How does an antibody grip a surface where greasy side chains sit right beside charged ones? This site on a YolD-like family protein from Staphylococcus combined helices and loops, with leucines and a phenylalanine among acidic and polar residues. A binder had to cover the oily parts without burying a charge that lacked a partner.

The target sequence: MPEQHEILNQYIKDQDKIDMPLLSDEQLQEINEKVSHKIRHHVIADVSYWKNGYILSIQCYINKVDEFGGTMLITNENGKDSLKIPLSNIISVE

The starting antibody Fv: VH: EVQLVESGGGLVQPGGSLRLSCAASGFTLSFGSMHWVRQAPGKGLEWVGWIDLGDGDTDYADSVKGRFTISADTSKNTAYLQMNSLRAEDTAVYYCARLILLRPYWGQGTLVTVSS VL: DIQMTQSPSSLSASVGDRVTITCRASQDIDDLLAWYQQKPGKAPKLLIYSASLLKSGVPSRFSGSGSGTDFTLTISSLQPEDFATYYCQQGRTKRWTFGQGTKVEIK

In silico complex, binder last:
């Protein structure tokens, strides 16, 4: 159960919370180019992002970027199970 | 290195035209937006307009609409600001800027002086 | 357009002082606000993005807070290099708007 597993992880790791990692300009541009590629070619991505003191990873498809809403929409292959990730919190895209 | 570099500024008479360039290096202008912002001497920052790099859609501040045109050439990794019917009040340092994952990046600016 | 109102327009302070600058948006912009420092003859330098996130390389004495319509930039202990003009900017819409600026001068 994802929700129950996340709650347990939060309890165990509260003392190990980290701040959002600082990324270089080159790292940010690499992420930006990979996001563009993943959207254009509709291929699977490994996205890592910061949330509430932790780095989470998810294998997903990137549907769109909303610069003015400040989010990236990710889904499964069929465009379902959507999640919005704050653009400011993205660490890597592979 | 990630950079935006403006060029093409200079002295021009009222009613004249000038084309500014914004060259990107260290990254590709493939999607997202590009903005032009200006600052008159001793004044604050004023948004001029923007272009959507994906579909070419544009919008402009009322003060420049009909006189200025923004375009981009992704094959040259460059955006442009075409300024026509220039007025004294268009005198400013012109910057290009964009967001990369919500972080604003600015060029160094290029000075446009509109004077008789 | 979203109006951005900065306060104060200017202030005088001594090295070591705590400085607070506020910015109010005319409508909800979530956390899509940036703070810039600008020195004469230079381009604006990004300090804070997304209301509270520090740009890499910016000293930790700078901090930002707020969401919605009310935002604050704080310099915890003013240094000689911090005498500059500061601007807020909303990026919630395509038509970016800026505060009028706050000039921080040496007392």
């Amino acid at each position: 159960m994802p929700e129950q597993h996340e709650i347990l992880n939060q309890y165990i790791k509260d003392q190990d919370k980290i701040d959002m990692p600082l990324l270089s300009d080159e790292q940010l541009q690499e992420i930006n180019e990979k996001v563009s590629h993943k959207i254009r070619h509709h291929v699977i991505a490994d996205v890592s992002y910061w949330k509430n003191g932790y780095i989470l990873s998810i294998q997903c498809y990137i549907n769109k970027v909303d610069e003015f809403g400040g989010t990236m929409l990710i889904t499964n292959e069929n465009g379902k199970d959507s999640l919005k990730i704050p653009l400011s919190n993205i660490i890597s895209v592979e | 290195e990630v950079q935006l570099v403006e060029s093409g500024g200079g002295l021009v008479q009222p009613g004249g035209s000038l084309r500014l360039s914004c060259a990107a290096s260290g990254f590709t202008l493939s999607f997202g937006s590009m903005h032009w912002v200006r600052q008159a001497p001793g004044k604050g920052l004023e948004w001029v307009g923007w272009i959507d790099l994906g579909d070419g859609d544009t919008d402009y501040a009322d003060s420049v609409k009909g006189r200025f045109t923004i375009s981009a050439d992704t094959s040259k990794n460059t955006a442009y600001l075409q300024m026509n019917s220039l007025r004294a009040e268009d005198t400013a340092v012109y910057y290009c800027a964009r967001l990369i994952l919500l972080r604003p990046y600015w060029g160094q600016g290029t000075l446009v002086t509109v004077s008789s | 357009d979203i109006q951005m109102t900065q306060s104060p327009s200017s202030l005088s302070a001594s090295v070591g002082d705590r400085v607070t600058i506020t910015c109010r948006a005319s409508q909800d912009i979530d956390d899509l606000l940036a703070w810039y420092q600008q020195k004469p003859g230079k381009a604006p330098k990004l300090l804070i993005y997304s209301a509270s996130l520090l740009k890499s390389g910016v000293p930790s004495r700078f901090s930002g807070s707020g969401s919605g319509t009310d935002f604050t930039l704080t310099i915890s202990s003013l240094q000689p290099e911090d005498f500059a003009t500061y601007y807020c900017q909303q990026g919630r819409t395509k038509r970016w708007t800026f505060g009028q600026g706050t000039k921080v001068e040496i007392k």

Every structure and binding outcome here was computed, with no affinity measurement behind it. Residues are numbered sequentially along each chain, with no antibody numbering scheme. Each candidate was made from the incumbent, the best design up to that point, and compared with it.

The first candidate changed G to A at heavy position 26, in CDR-H1, where the glycine had only grazed target Q29. Predicted binding was preserved. The alanine made a backbone hydrogen bond to Q29, but that brought no clear advantage, and the starting design remained the incumbent.

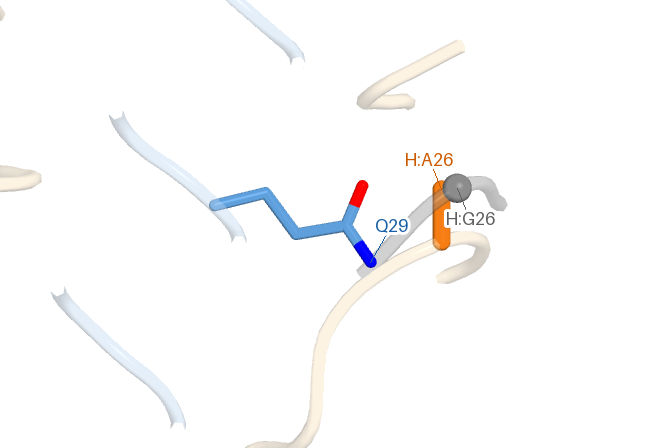
Heavy G to A at position 26 beside target Q29, with the old side chain gray, the new one orange and target residues blue. Dashes in these pictures mark polar contacts in a single prediction; a bond that most other predictions lack is treated as absent in the text.

The second candidate paired I to S at heavy position 100 with L to Q at light position 53. The isoleucine, in CDR-H3, had rested against target L28 and N32, while the leucine had brushed target S88 and N89. Predicted affinity fell sharply, and the complex could no longer be modelled with confidence. Losing the isoleucine's hydrophobic bulk was a plausible cause, though the two mutations were not separated.

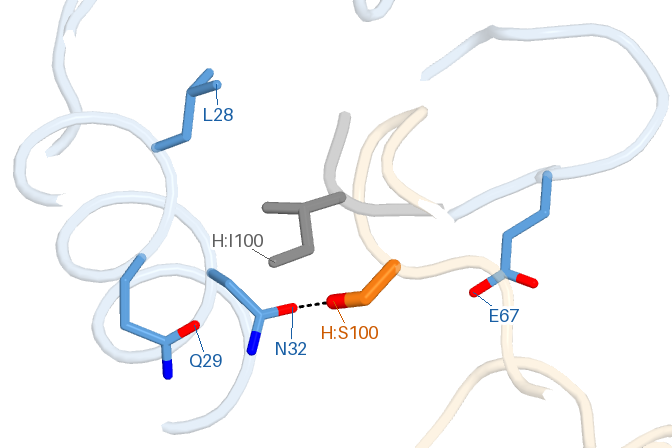
Heavy I to S at position 100, with target L28, Q29, N32 and E67.

Next came R to K at light position 92, in CDR-L3, where arginine had hydrogen bonded to the backbone of target F68. The model expected essentially unaltered binding. Lysine kept the charge but made only a glancing contact with F68, suggesting that the bond was dispensable here. The incumbent stayed.

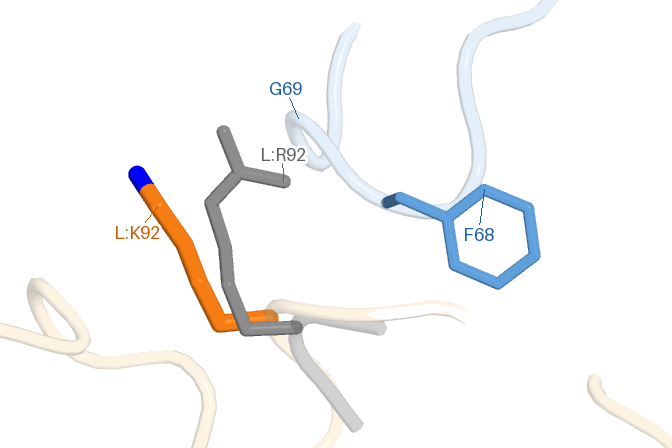
Light R to K at position 92, near target F68 and G69.

The same swap, R to K, was made at heavy position 103, where the CDR-H3 arginine had lain against target L28. Versus the incumbent, this candidate was predicted to bind far worse. Lysine still touched L28 and formed a salt bridge with target D25, but light K55 lost its own bridge to that aspartate. The two lysines may have competed for one partner, and lysine also lacks arginine's broad, flat tip.

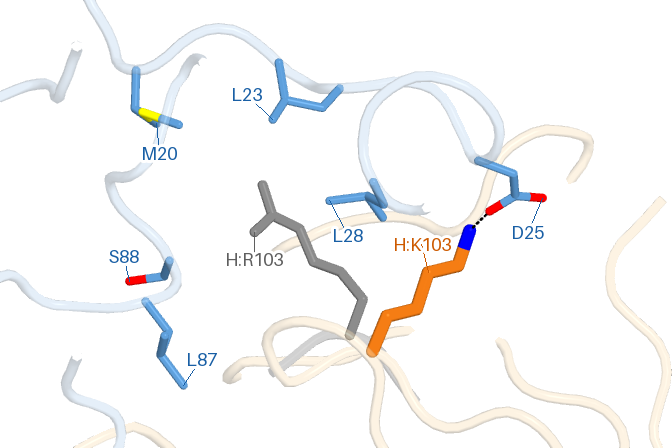
Heavy R to K at position 103, among target M20, L23, D25, L28, L87 and S88.

The fifth candidate made two light chain mutations, S to V at position 56 and G to Y at position 91. The serine had skimmed target L22 and L23, and the glycine had skimmed target E67 and F68. Computed affinity was diminished. Valine settled against L22, while tyrosine found no lasting contact. Heavy chain contacts shifted too, with gains offset by losses that included heavy I100 against target N32. The bulky ring may have nudged the pose, though neither mutation was tested alone.

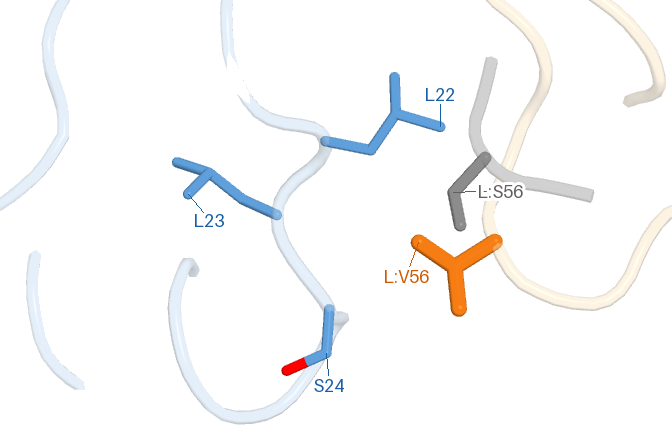
Light S to V at position 56, beside target L22, L23 and S24.

Another pair followed on the heavy chain, T to L at position 28 and L to I at position 101. The threonine had made a backbone hydrogen bond to target E33, and the leucine had nestled against target L28 and I31. Modelled binding was severely impaired. The new leucine hardly reached E33, while the isoleucine kept the old contacts and added target N32 and L87. New salt bridges appeared, but heavy I100 left target L28 and heavy L102 left target G70. Branching closer to the backbone may have distorted CDR-H3, although the blame could not be assigned to one mutation.

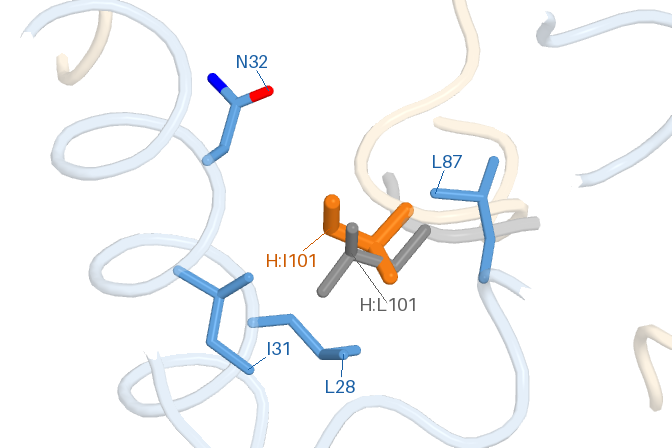
Heavy L to I at position 101, with target L28, I31, N32 and L87.

The seventh candidate changed only T to N at heavy position 28, the residue whose backbone bonded to target E33. Predicted affinity held steady. Asparagine made just faint contact with target Q29 and E33, so the original bond apparently mattered little. The threonine was kept.

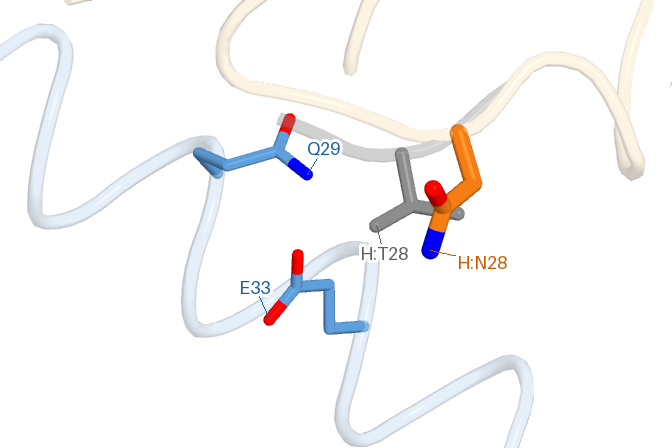
Heavy T to N at position 28, near target Q29 and E33.

Then came S to G at light position 56, in CDR-L2, at the fringe of target L22 and L23. The model expected about the same binding. Glycine still brushed L22, and the serine side chain seemed to have contributed little. The starting design was still the incumbent.

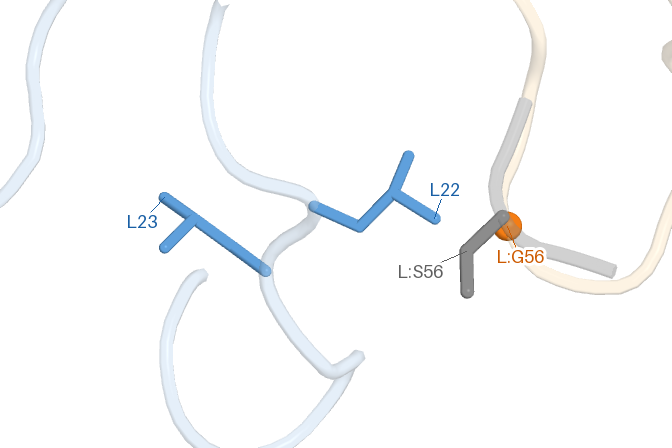
Light S to G at position 56, next to target L22 and L23.

The ninth candidate changed L to D at heavy position 29, a CDR-H1 leucine with no stable target contact. It was predicted to bind better and became the incumbent. The aspartate formed a salt bridge with target R40. Nearby, heavy T28 and S30 engaged target S36 and heavy E1 bonded through backbone to target E26, while heavy F27 left target Q29. The gain probably reflected some mix of charge pairing and a reseated loop.

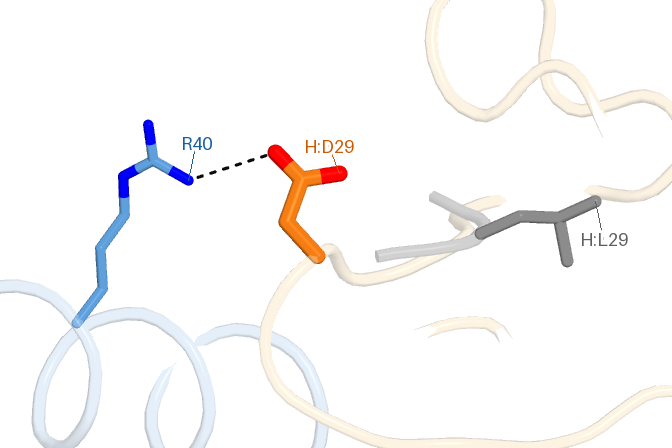
Heavy L to D at position 29 with target R40, the old binder laid onto the new pose.

On that background, the next mutation was P to A at heavy position 104, a CDR-H3 residue that also lacked a lasting target contact. Computed affinity improved, and the alanine was carried forward with heavy D29. It made no steady contact either, so the contacts did not explain the gain. Removing proline's backbone constraint may have let the loop settle more comfortably.

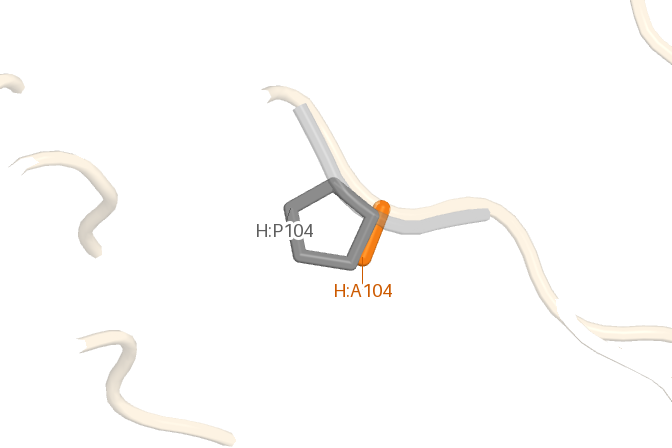
Heavy P to A at position 104, with no target residue close enough to be drawn.

The eleventh candidate changed S to T at heavy position 33, where serine had hydrogen bonded to target E67. Predicted binding was impaired. Threonine kept that bond, added a backbone bond to E67 and touched target F68. Those contacts gave no obvious reason for the loss, though the extra methyl may have been awkward in a tight spot.

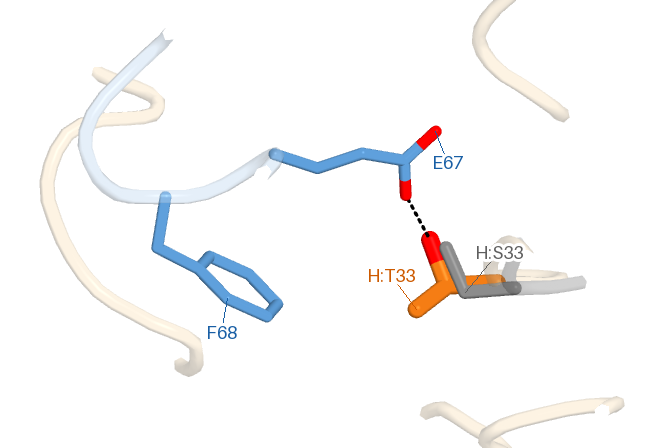
Heavy S to T at position 33, against target E67 and F68.

Two light chain mutations came next, L to I at position 53 and K to S at position 94. The leucine had lightly touched target S88 and N89, and the lysine had leaned on target F68. Modelled affinity stayed level, and neither was adopted. Isoleucine still grazed S88 and serine still met F68, suggesting that this contact did not need a long, charged side chain. Heavy R103 lost a hydrogen bond that it had by then acquired to the backbone of target S88.

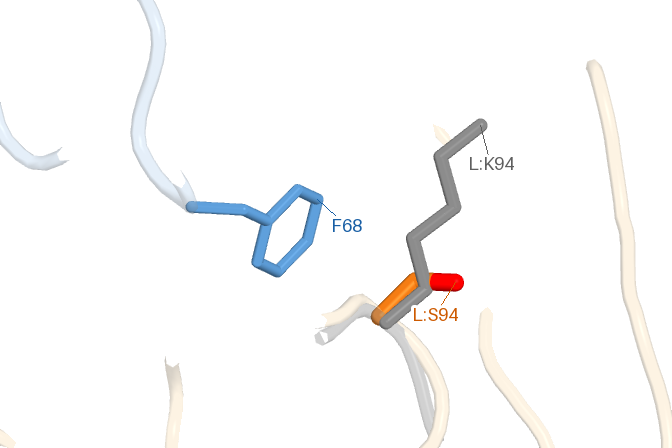
Light K to S at position 94, beside target F68.

The thirteenth candidate changed L to Y at light position 32, a CDR-L1 residue lying against target G69. The model expected diminished binding. Tyrosine kept the contact and hydrogen bonded to the G69 backbone, but light R92 and heavy R103 lost their bonds to the backbones of target F68 and S88, respectively. The larger ring may have shifted the antibody against these target segments.

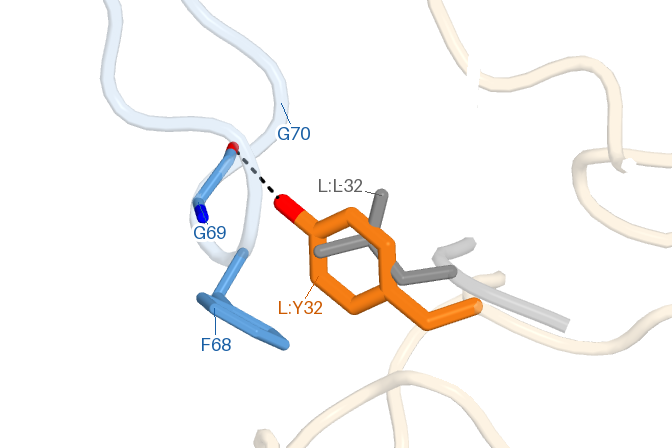
Light L to Y at position 32, with target F68, G69 and G70.

Then G to S was tried at heavy position 32, where glycine had made marginal contact with target E67. It was predicted to bind about as well as the incumbent, which stayed. Serine brushed target N32 and E67, while heavy D29 lost its salt bridge to target R40 and contacts with target S36 thinned. That cautioned against crediting the bridge alone for the aspartate's earlier gain.

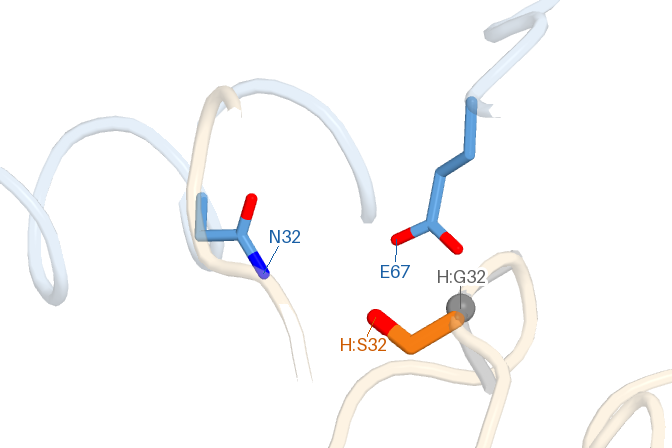
Heavy G to S at position 32, near target N32 and E67.

The fifteenth candidate changed L to P at heavy position 102, where the CDR-H3 leucine had fitted against target G70 and L87. Computed affinity was greatly diminished, and no reliable bound arrangement emerged. Proline has less reach, restricts the backbone and lacks an amide hydrogen, so it probably damaged both the hydrophobic contact and the loop's shape.

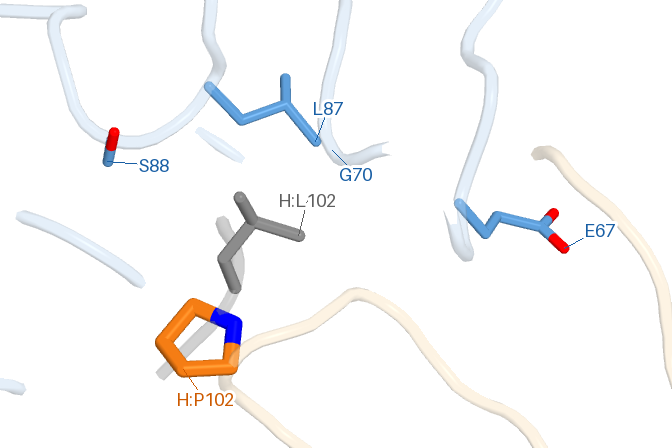
Heavy L to P at position 102, among target E67, G70, L87 and S88.

Heavy position 33 came up again with S to N, replacing the serine bonded to target E67. Predicted binding was impaired. Like threonine, asparagine kept a bond to E67, added a backbone one and touched target F68. Meanwhile heavy V2 left target D25, and heavy S30 loosened its hold on target S36. Both larger residues had fared worse, suggesting that small size mattered here.

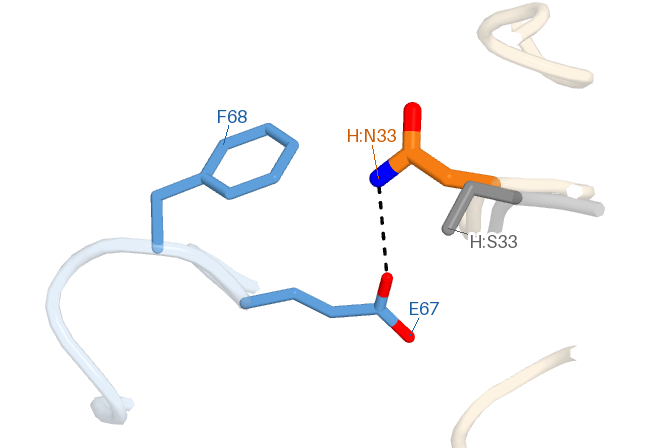
Heavy S to N at position 33, against target E67 and F68.

The seventeenth candidate changed G to D at heavy position 26, the glycine just within reach of target Q29. Modelled affinity went down. Aspartate only skimmed target Q29 and E33, and heavy R103 lost its bond to the target S88 backbone. Since alanine had been tolerated in the starting design, a negative charge near E33 was a likelier problem than simply having a side chain.

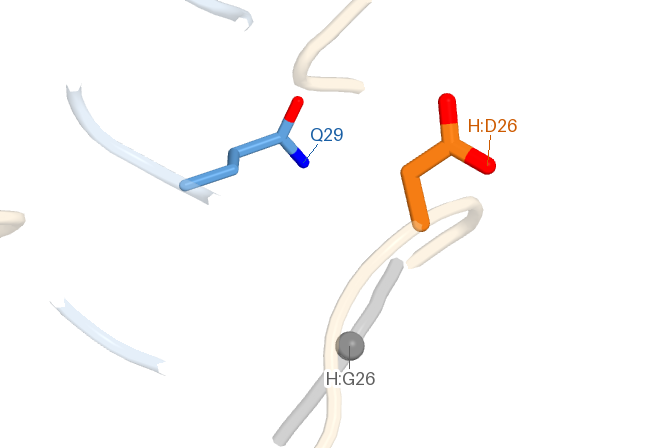
Heavy G to D at position 26 with target Q29, the old binder laid onto the new pose.

The eighteenth candidate combined S to I at heavy position 30 with Y to F at light position 49. The serine had touched target S36 and hydrogen bonded to its side chain and backbone, while the framework tyrosine had rested on target S88. The model expected improved binding, and this became the incumbent. Isoleucine lay against target I39 and R40, heavy T28 took up hydrogen bonding to S36, and phenylalanine kept the S88 contact. The new hydrophobic contact was an appealing explanation, but removing the tyrosine hydroxyl could also have helped.

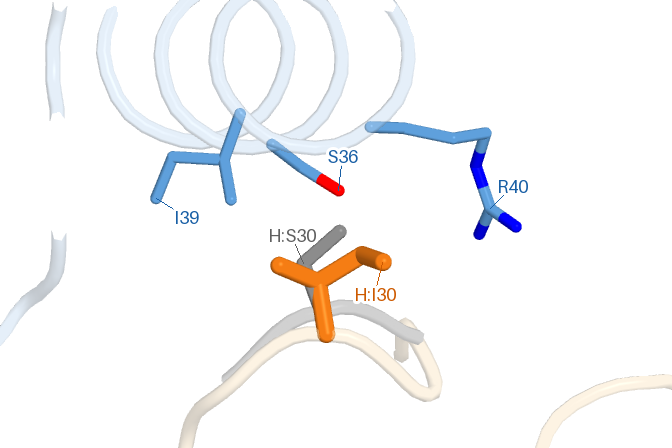
Heavy S to I at position 30, with target S36, I39 and R40.

That candidate was the best overall, predicted to bind far better than the start, with a confidently modelled interface. It carried heavy D29, I30 and A104, together with light F49.

Its sequence: VH: EVQLVESGGGLVQPGGSLRLSCAASGFTDIFGSMHWVRQAPGKGLEWVGWIDLGDGDTDYADSVKGRFTISADTSKNTAYLQMNSLRAEDTAVYYCARLILLRAYWGQGTLVTVSS VL: DIQMTQSPSSLSASVGDRVTITCRASQDIDDLLAWYQQKPGKAPKLLIFSASLLKSGVPSRFSGSGSGTDFTLTISSLQPEDFATYYCQQGRTKRWTFGQGTKVEIK

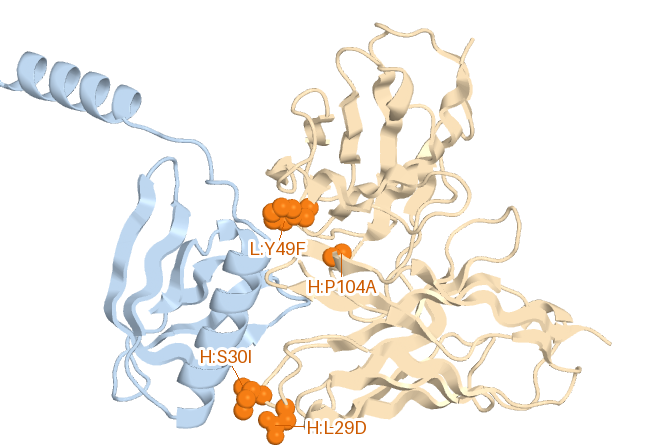
The whole final complex, with the target pale blue, the binder pale orange and side chains that differ from the start as orange spheres.

The predictions favored a hydrophobic CDR-H3 core, with heavy I100, L101 and L102 covering target L28, I31 and L87, although only position 102 was changed alone. Beside it they preferred arginine to lysine at heavy 103 and alanine to proline at heavy 104. Light K55 and heavy Y105 supplied the polar partners for target D25.

In CDR-H1, they favored aspartate at heavy 29 facing target R40 and a small serine at heavy 33 for target E67. Isoleucine at heavy 30 suited target I39, at least alongside light F49. Heavy F31, never varied, covered target N32, V35, S36 and V65.

The predictions argued against proline at heavy 102, aspartate at heavy 26, and extra bulk at heavy 33 or light 32. Several candidates gained hydrogen bonds or salt bridges and still fared worse, so what this target appeared to want was new contact that left the surrounding fit intact.